User: The target is a RelE/ParE family toxin from Agarilytica rhodophyticola: MYKLRPLALQDTDNIYLYSVSEFGAVVGEKYYNDIFDAFELLSTRPELGKNHQAAANLKSFPCRSHVIFYRIVAGGIVVSRVLHKSMDVERHI

The starting nanobody, numbered sequentially along its chain, is: QVQLVESGGGSVQAGGSLRLSCAASGKNSHLSQYGWFRQAPGKEREGVAALIRVSGKTYYADSVKGRFTVSLDNAKNTVYLQMNSLKPEDTALYYCAAVHKILTLPFNPKLYAYWGQGTQVTVSA

Here is the predicted structure of the unmutated complex.
């Protein structure tokens, strides 16, 4: 099981809009769906991410040109953000 | 967990209108794609309409095009199906469905993760 915090949901919405605008519907929808496949993977194998110093119990996992930031909880994960790998994590966490 | 609750079903004469509602609640209840399906007695469940939340893109089965309209109220987290010019062949149990993916096959019910319990629509001749 996974849960998206409100900012993570907004991040995925923005990824959809940008990707479809830049690369067309087929590529953009595939990119968007790959992010959600990664949420499913992490919900069952939460240890795959790396510990991140920006916050206690924060983990990171790369997906495409983005990084998924999440915490492990009972029964799954909570996704905090999905940020482009070029972004300053400290300013966005 | 996501919960979907349909309402607005009932009986109506042919040519009449009904509006179905599907209220979504629970964690992650802002899904990527919504679908309306229906199942008449002795028939397979079939897709009726679908909507992508972010883009607002809609899909309709040929049998309902021009008569049915799917919409989403983001503030109420509620999906609607406006059904106009109803015919007896529209009689069915109508289901709301949703998923955290954008589907290339929007009317394949096996691809939807969350389902309501259904609301009955009966159209008299």
């Amino acid at each position: 099981m996974y849960k998206l915090r409100p900012l993570a949901l907004q991040d995925t919405d923005n990824i959809y809009l940008y990707s479809v605008s830049e690369f067309g519907a087929v590529v953009g929808e595939k990119y968007y769906n790959d992010i959600f496949d990664a949420f499913e993977l992490l919900s069952t194998r939460p240890e795959l991410g790396k510990n991140h110093q920006a916050a206690a119990n924060l983990k990171s996992f790369p997906c495409r040109s983005h990084v998924i930031f999440y915490r492990i909880v009972a029964g799954g994960i909570v996704v905090s953000r999905v940020l482009h790998k070029s972004m300053d994590v400290e300013r966005h966490i | 967990q996501v919960q979907l609750v349909e309402s607005g079903g009932g009986s109506v004469q042919a040519g009449g209108s009904l509006r179905l509602s599907c209220a979504a609640s629970g964690k992650n209840s802002h899904l990527s794609q919504y679908g309306w399906f229906r199942q008449a007695p002795g028939k397979e469940r079939e897709g009726v309409a679908a909507l992508i939340r972010v883009s607002g893109k809609t899909y309709y089965a040929d049998s309902v095009k021009g008569r049915f309209t799917v919409s989403l109220d983001n503030a109420k987290n509620t999906v609607y199906l406006q059904m106009n010019s109803l015919k007896p062949e529209d009689t069915a149990l109508y289901y709301c469905a949703a998923v955290h993916k954008i589907l290339t096959l929007p009317f394949n019910p096996k691809l939807y993760a969350y389902w309501g319990q259904g609301t009955q629509v009966t159209v008299s001749a």

How does it sit?

Advisor: All structures and outcomes here come from computation, not experiment. In CDR1, Asn28 hydrogen-bonds to the target's strand backbone at Tyr2 and Leu4, and Ser32 to its helical Tyr32. In CDR2, Arg53 forms a salt bridge with target Asp13, while Val54 lies against Asp13, Tyr16 and Leu17. In CDR3, His100 meets target Phe36, Lys101 pairs with Asp37, and Ile102 rests on Tyr16, Glu29 and Tyr32.

User: Does arginine in place of the binder's Lys27 improve or spoil binding?

Advisor: It improves predicted binding. Lysine only grazes target Lys3, whereas arginine settles against it, suggesting packing rather than charge attraction. This design becomes the incumbent, the best so far and the base for further replacements.

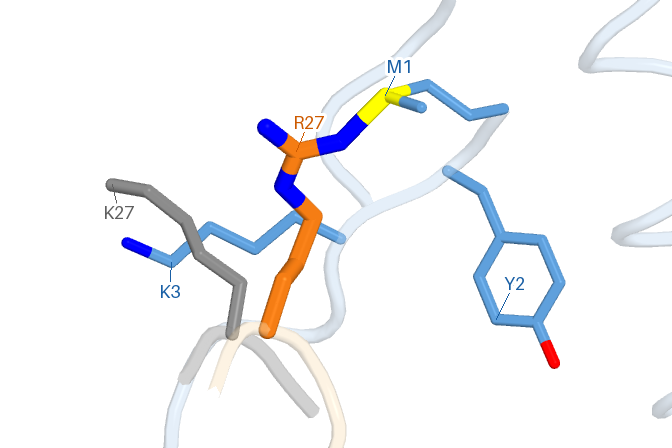
Arginine replacing Lys27 near Met1, Tyr2 and Lys3, with the old side chain gray, the new orange and the target blue. Here and below, any dashes link polar atoms that lie close in one sampled model; only those that persist from model to model count as bonds in the text.

User: With lysine in place of Arg53, glutamate in place of Ser55 and valine in place of Ile102, is affinity gained or lost?

Advisor: Predicted affinity falls sharply. The original residues engage target Asp13, Tyr16 and Tyr32, but this design has no reliable placement, so individual effects cannot be read.

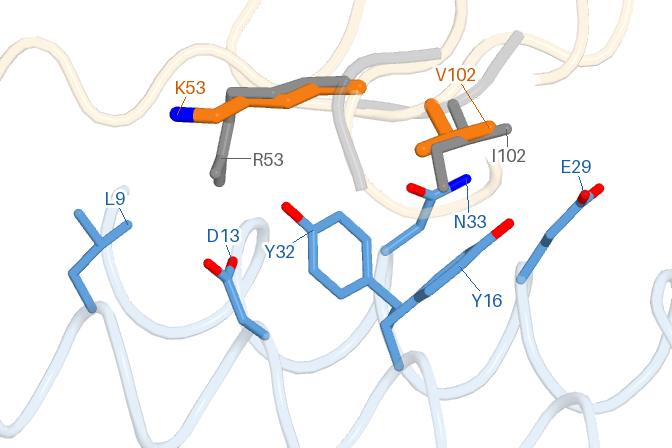
Lys53 and Val102 overlaid on the earlier pose, near target Asp13, Tyr16 and Tyr32.

User: Does lysine in place of Arg53 alone compromise binding?

Advisor: Yes, severely, in the prediction. The salt bridge to target Asp13 disappears, and CDR1 loses contacts with the strand. Lysine keeps the charge, so arginine's reach and forked tip probably matter.

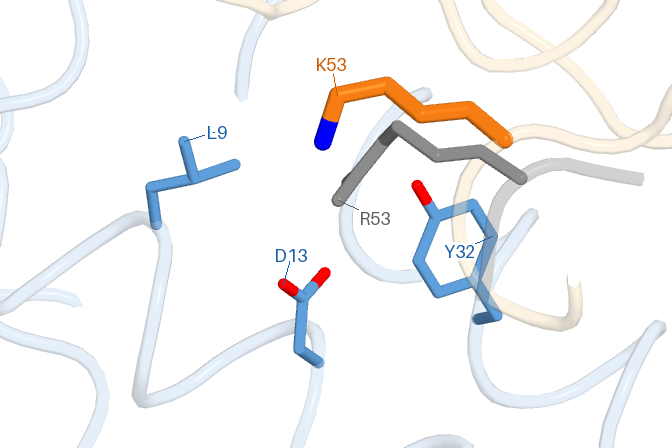
Lysine replacing Arg53 near target Leu9, Asp13 and Tyr32.

User: Do tryptophan in place of Arg27, serine in place of Val54 and asparagine in place of Ile102 help or harm?

Advisor: They greatly harm predicted binding, leaving no dependable pose. Polar side chains may suit target Tyr16, Leu17 and Tyr32 less than valine and isoleucine do, but no replacement is isolated.

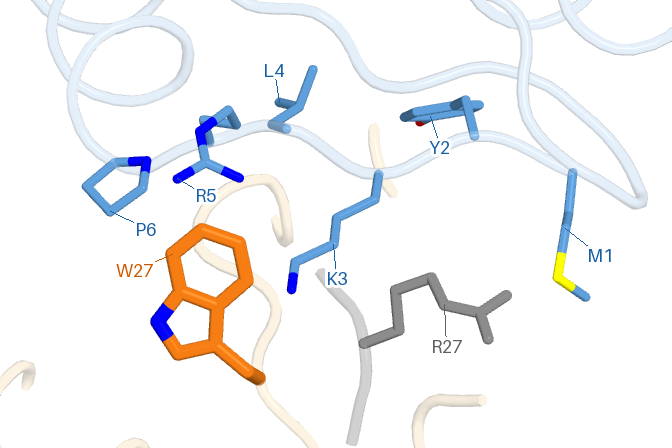
Trp27 overlaid on the earlier pose, beside target Met1 through Pro6.

User: Does threonine in place of Asn28 gain or lose affinity?

Advisor: It loses much of the predicted affinity. The hydrogen bonds to target Tyr2 and Leu4 vanish, as do contacts with Lys3, Leu9 and Phe36. This design apparently depends on asparagine to secure CDR1.

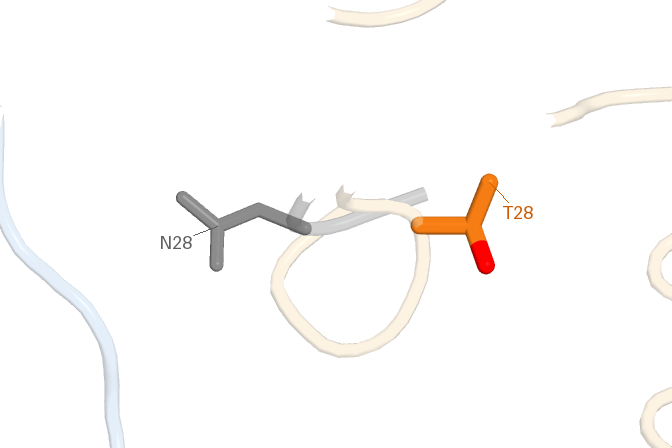
Threonine replacing Asn28, with the old binder overlaid on the new pose and no target residue within drawing range.

User: Is binding compromised by arginine in place of Lys101?

Advisor: No, predicted binding strengthens, making this the incumbent. Both residues touch target Asn33 and pair with Asp37, so the contacts leave the gain unexplained.

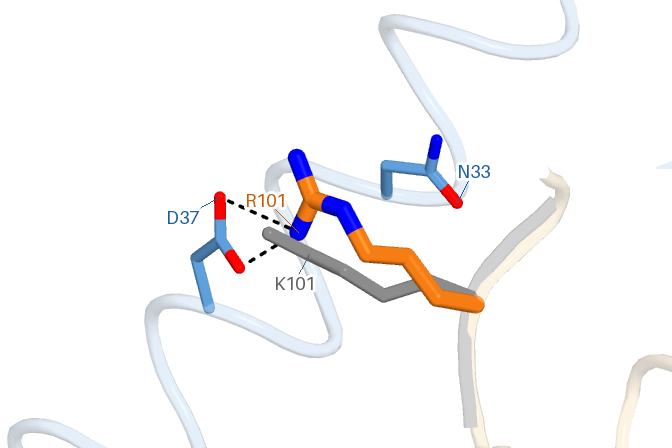
Arginine replacing Lys101 beside target Asn33 and Asp37.

User: Do tyrosine in place of His30, tyrosine in place of Leu103 and isoleucine in place of Thr104 improve or spoil binding?

Advisor: They improve predicted binding, and all carry forward in the new incumbent. Unlike threonine, Ile104 nestles against target Ala25 and Val26, and its backbone hydrogen-bonds to Glu29. Tyr103 brushes Glu29 and Asn33, and Arg101 now reaches Phe36, though position 30 loosens on Leu9 and Ser55 leaves Tyr16. The added hydrophobic packing plausibly helps, but the credit belongs to the group.

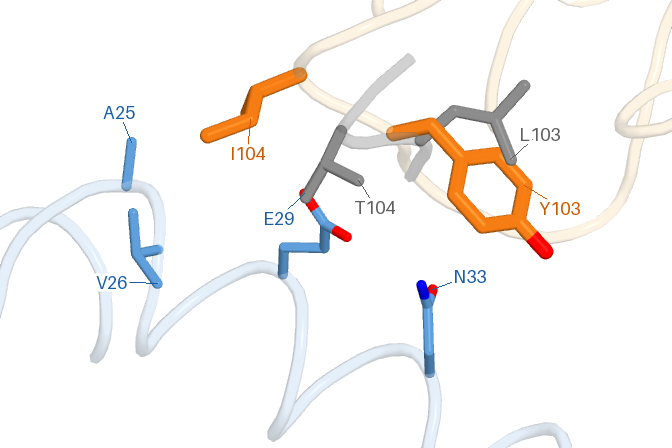
Tyr103 and Ile104 near target Ala25, Val26, Glu29 and Asn33, with the old binder overlaid on the new pose.

User: Is affinity gained or lost with histidine in place of Arg27, tyrosine in place of Arg53 and isoleucine in place of Val54?

Advisor: Predicted affinity drops. Ile54 adds contact with target Tyr32, but His27 misses Met1 and Tyr53 only skims Asp13. The missing salt bridge is a likely, though unisolated, cause.

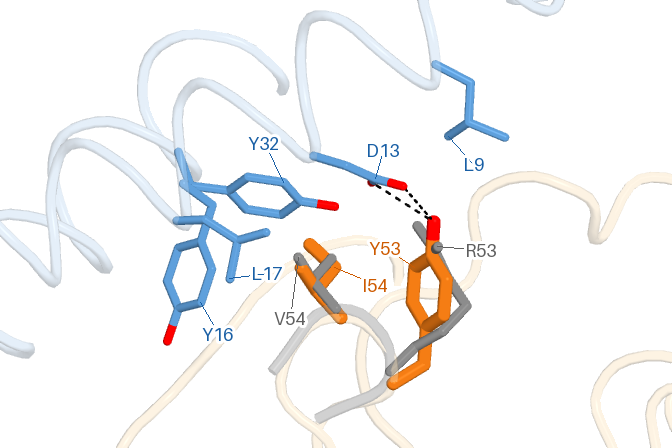
Tyr53 and Ile54 near target Asp13, Tyr16, Leu17 and Tyr32.

User: Does serine in place of His100 compromise binding?

Advisor: No, predicted binding is about the same, and the incumbent stays. Serine only grazes target Phe36, where histidine packs, so that ring seems dispensable. Meanwhile, binder Tyr30 picks up strand contacts as Arg27 loses them.

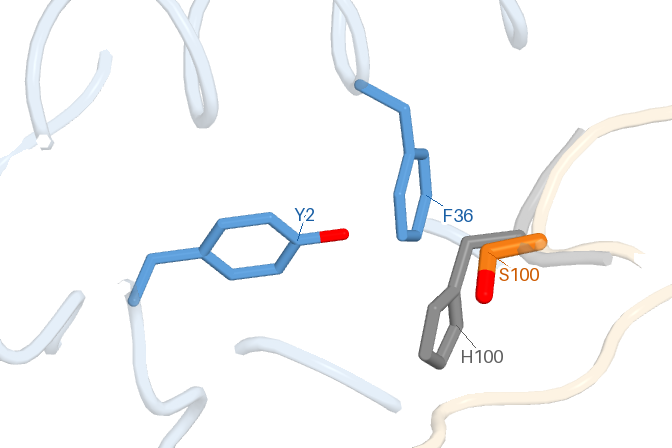
Serine replacing His100 near target Tyr2 and Phe36.

User: Does arginine in place of Val54 improve or spoil binding?

Advisor: It badly spoils predicted binding, and no trustworthy pose emerges. A long, charged side chain probably fits poorly where valine sits against target Tyr16 and Leu17, even with Asp13 nearby.

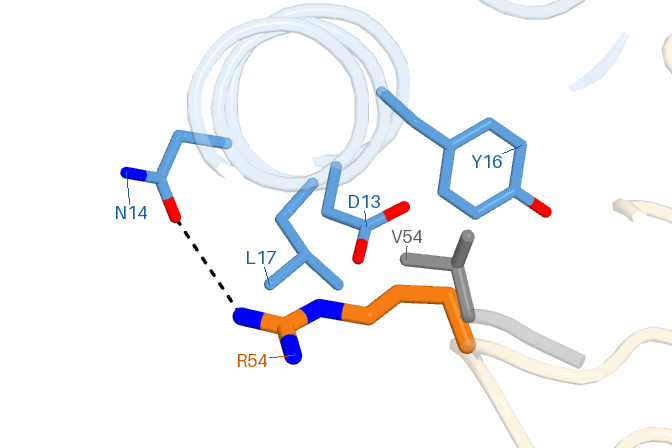
Arginine replacing Val54 near target Asp13, Tyr16 and Leu17.

User: Does arginine in place of Tyr103 gain or lose affinity?

Advisor: It loses predicted affinity heavily. Arginine brushes target Glu29 without forming a salt bridge, and binder Ile104 leaves Val26. Tyrosine's own contacts are light, so it may instead support the loop's shape.

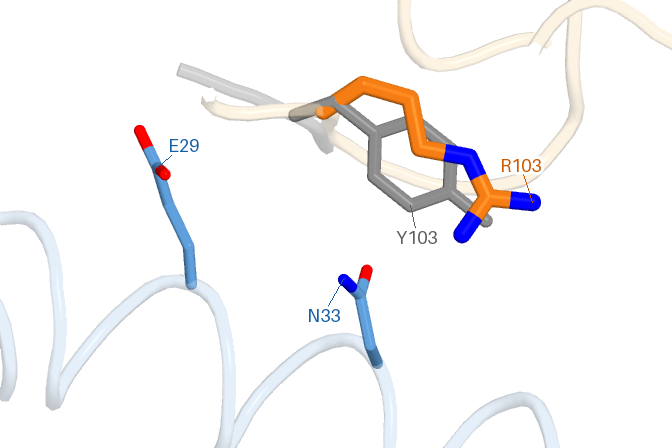
Arginine replacing Tyr103 near target Glu29 and Asn33.

User: Does returning to lysine in place of Arg101 compromise binding?

Advisor: Yes, predicted binding weakens. The salt bridge to target Asp37 survives, but packing against Phe36 and Asp37 goes. Arginine's broad, flat tip may cover this helix better.

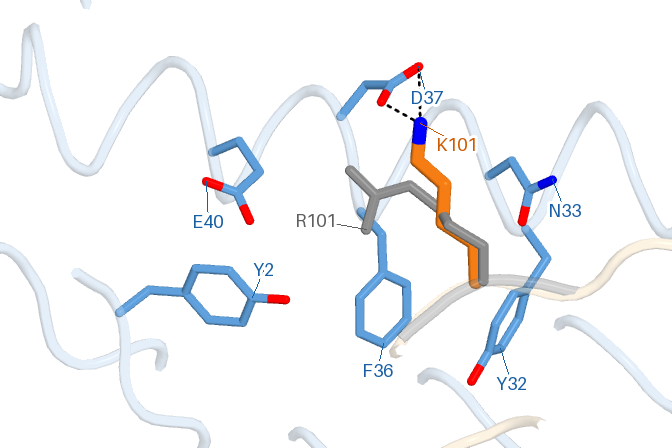
Lysine replacing Arg101 near target Asn33, Phe36 and Asp37.

User: Does valine in place of Arg27 help or harm?

Advisor: It seems to do neither in the prediction, so Arg27 stays. Valine gives up target Met1 but still rests on Lys3, which may suffice.

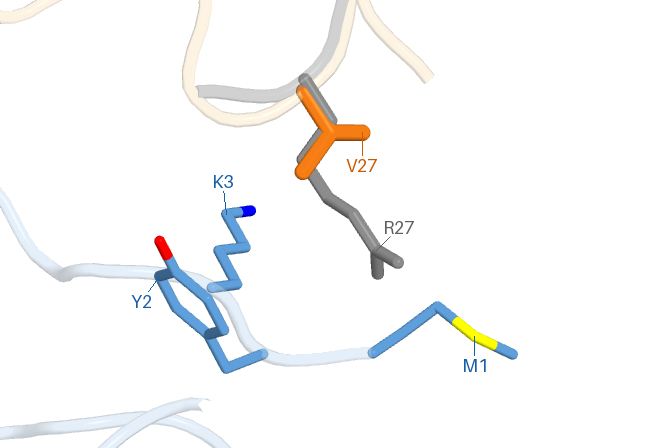
Valine replacing Arg27 near target Met1, Tyr2 and Lys3.

User: Does isoleucine in place of Arg27 gain or lose affinity?

Advisor: Neither; predicted affinity is essentially unchanged, and the incumbent stands. Isoleucine likewise keeps target Lys3 without Met1, suggesting that positive charge is unnecessary here.

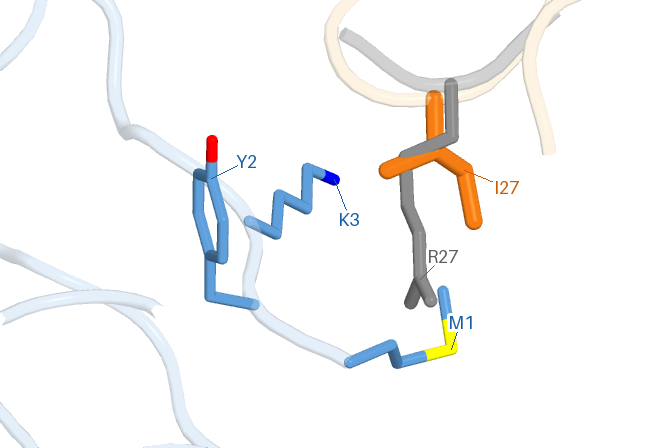
Isoleucine replacing Arg27 near target Met1, Tyr2 and Lys3.

User: Does histidine in place of Asn28 compromise binding?

Advisor: No, predicted binding holds about level, though Asn28 is kept. Histidine loses the backbone hydrogen bonds, as threonine does, but binder Tyr30 now lies against target Tyr2, Lys3 and Leu4. That may compensate, and the threonine design lacks this tyrosine.

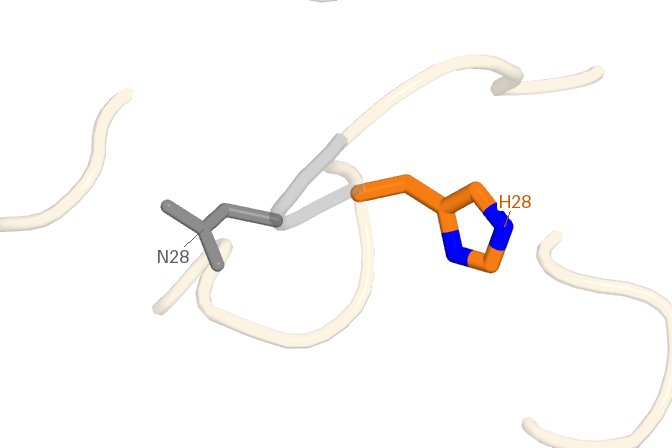
Histidine replacing Asn28, with the old binder overlaid on the new pose and no target residue within drawing range.

User: Do aspartate in place of Asn28, methionine in place of Arg101 and methionine in place of Ile102 improve or spoil binding?

Advisor: They spoil predicted binding substantially. Both methionines preserve the packing, but the salt bridge to target Asp37 is gone, and Asp28 makes no hydrogen bonds to the strand. Either loss could contribute.

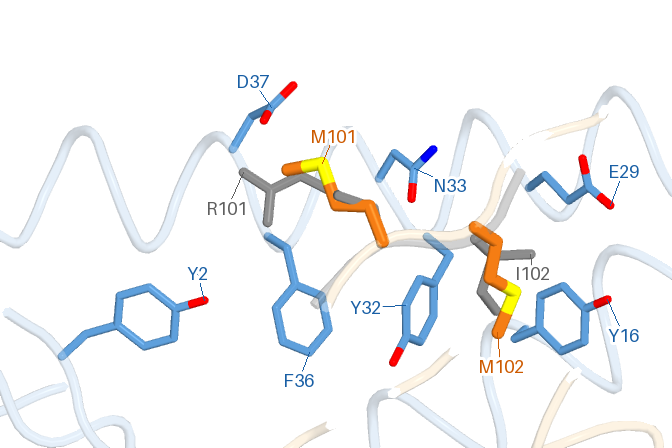
Met101 and Met102 near target Tyr16, Tyr32, Asn33, Phe36 and Asp37.

User: Does threonine in place of Arg101 gain or lose affinity?

Advisor: Predicted affinity plunges, with no convincing pose. Short and neutral, threonine presumably can neither pair with target Asp37 nor span Asn33 and Phe36.

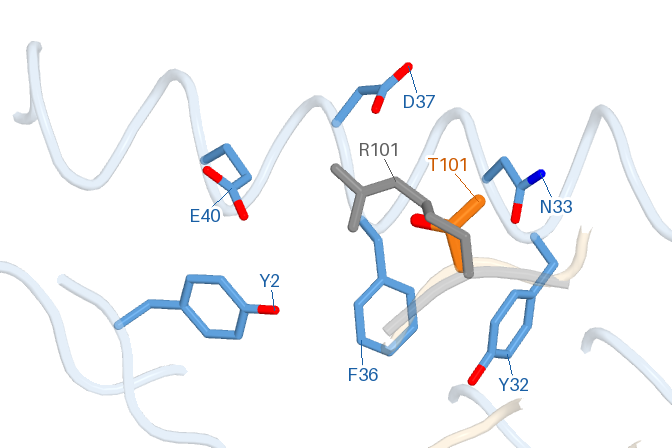
Thr101 overlaid on the earlier pose, near target Asn33, Phe36 and Asp37.

User: Which design is best overall, and what does this target want?

Advisor: The incumbent, carrying Arg27, Tyr30, Arg101, Tyr103 and Ile104, has a confidently modelled interface and far better predicted binding than the start: QVQLVESGGGSVQAGGSLRLSCAASGRNSYLSQYGWFRQAPGKEREGVAALIRVSGKTYYADSVKGRFTVSLDNAKNTVYLQMNSLKPEDTALYYCAAVHRIYILPFNPKLYAYWGQGTQVTVSA

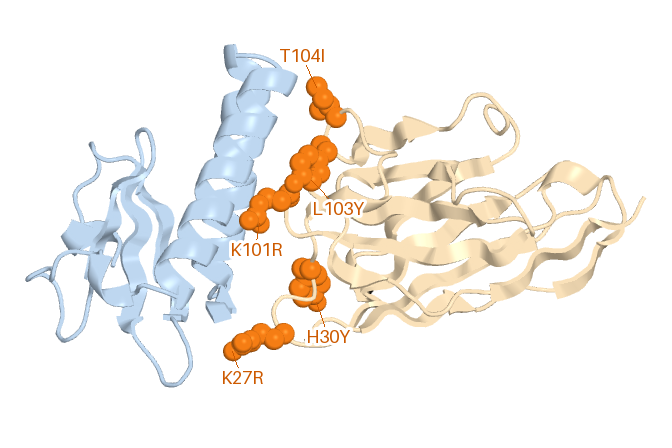
The final complex, with the target pale blue, the binder pale orange and changed side chains as orange spheres.

The predictions favor arginines at binder positions 53 and 101, paired with target Asp13 and Asp37; lysine is inferior at both. They favor compact hydrophobic packing from Val54 on target Tyr16 and Leu17. Ile102 on Tyr16 and Tyr32, and Ile104 on Ala25 and Val26, fit that pattern, though neither is varied alone. Tyrosine suits position 103.

Along the target's strand, Asn28 supplies backbone hydrogen bonds, though histidine is tolerated in a design with Tyr30. Position 27 accepts arginine, valine or isoleucine against target Lys3, and position 100 tolerates serine. The predictions argue against threonine at 28 or 101, and against arginine at 54 or 103 despite the acidic target residues nearby.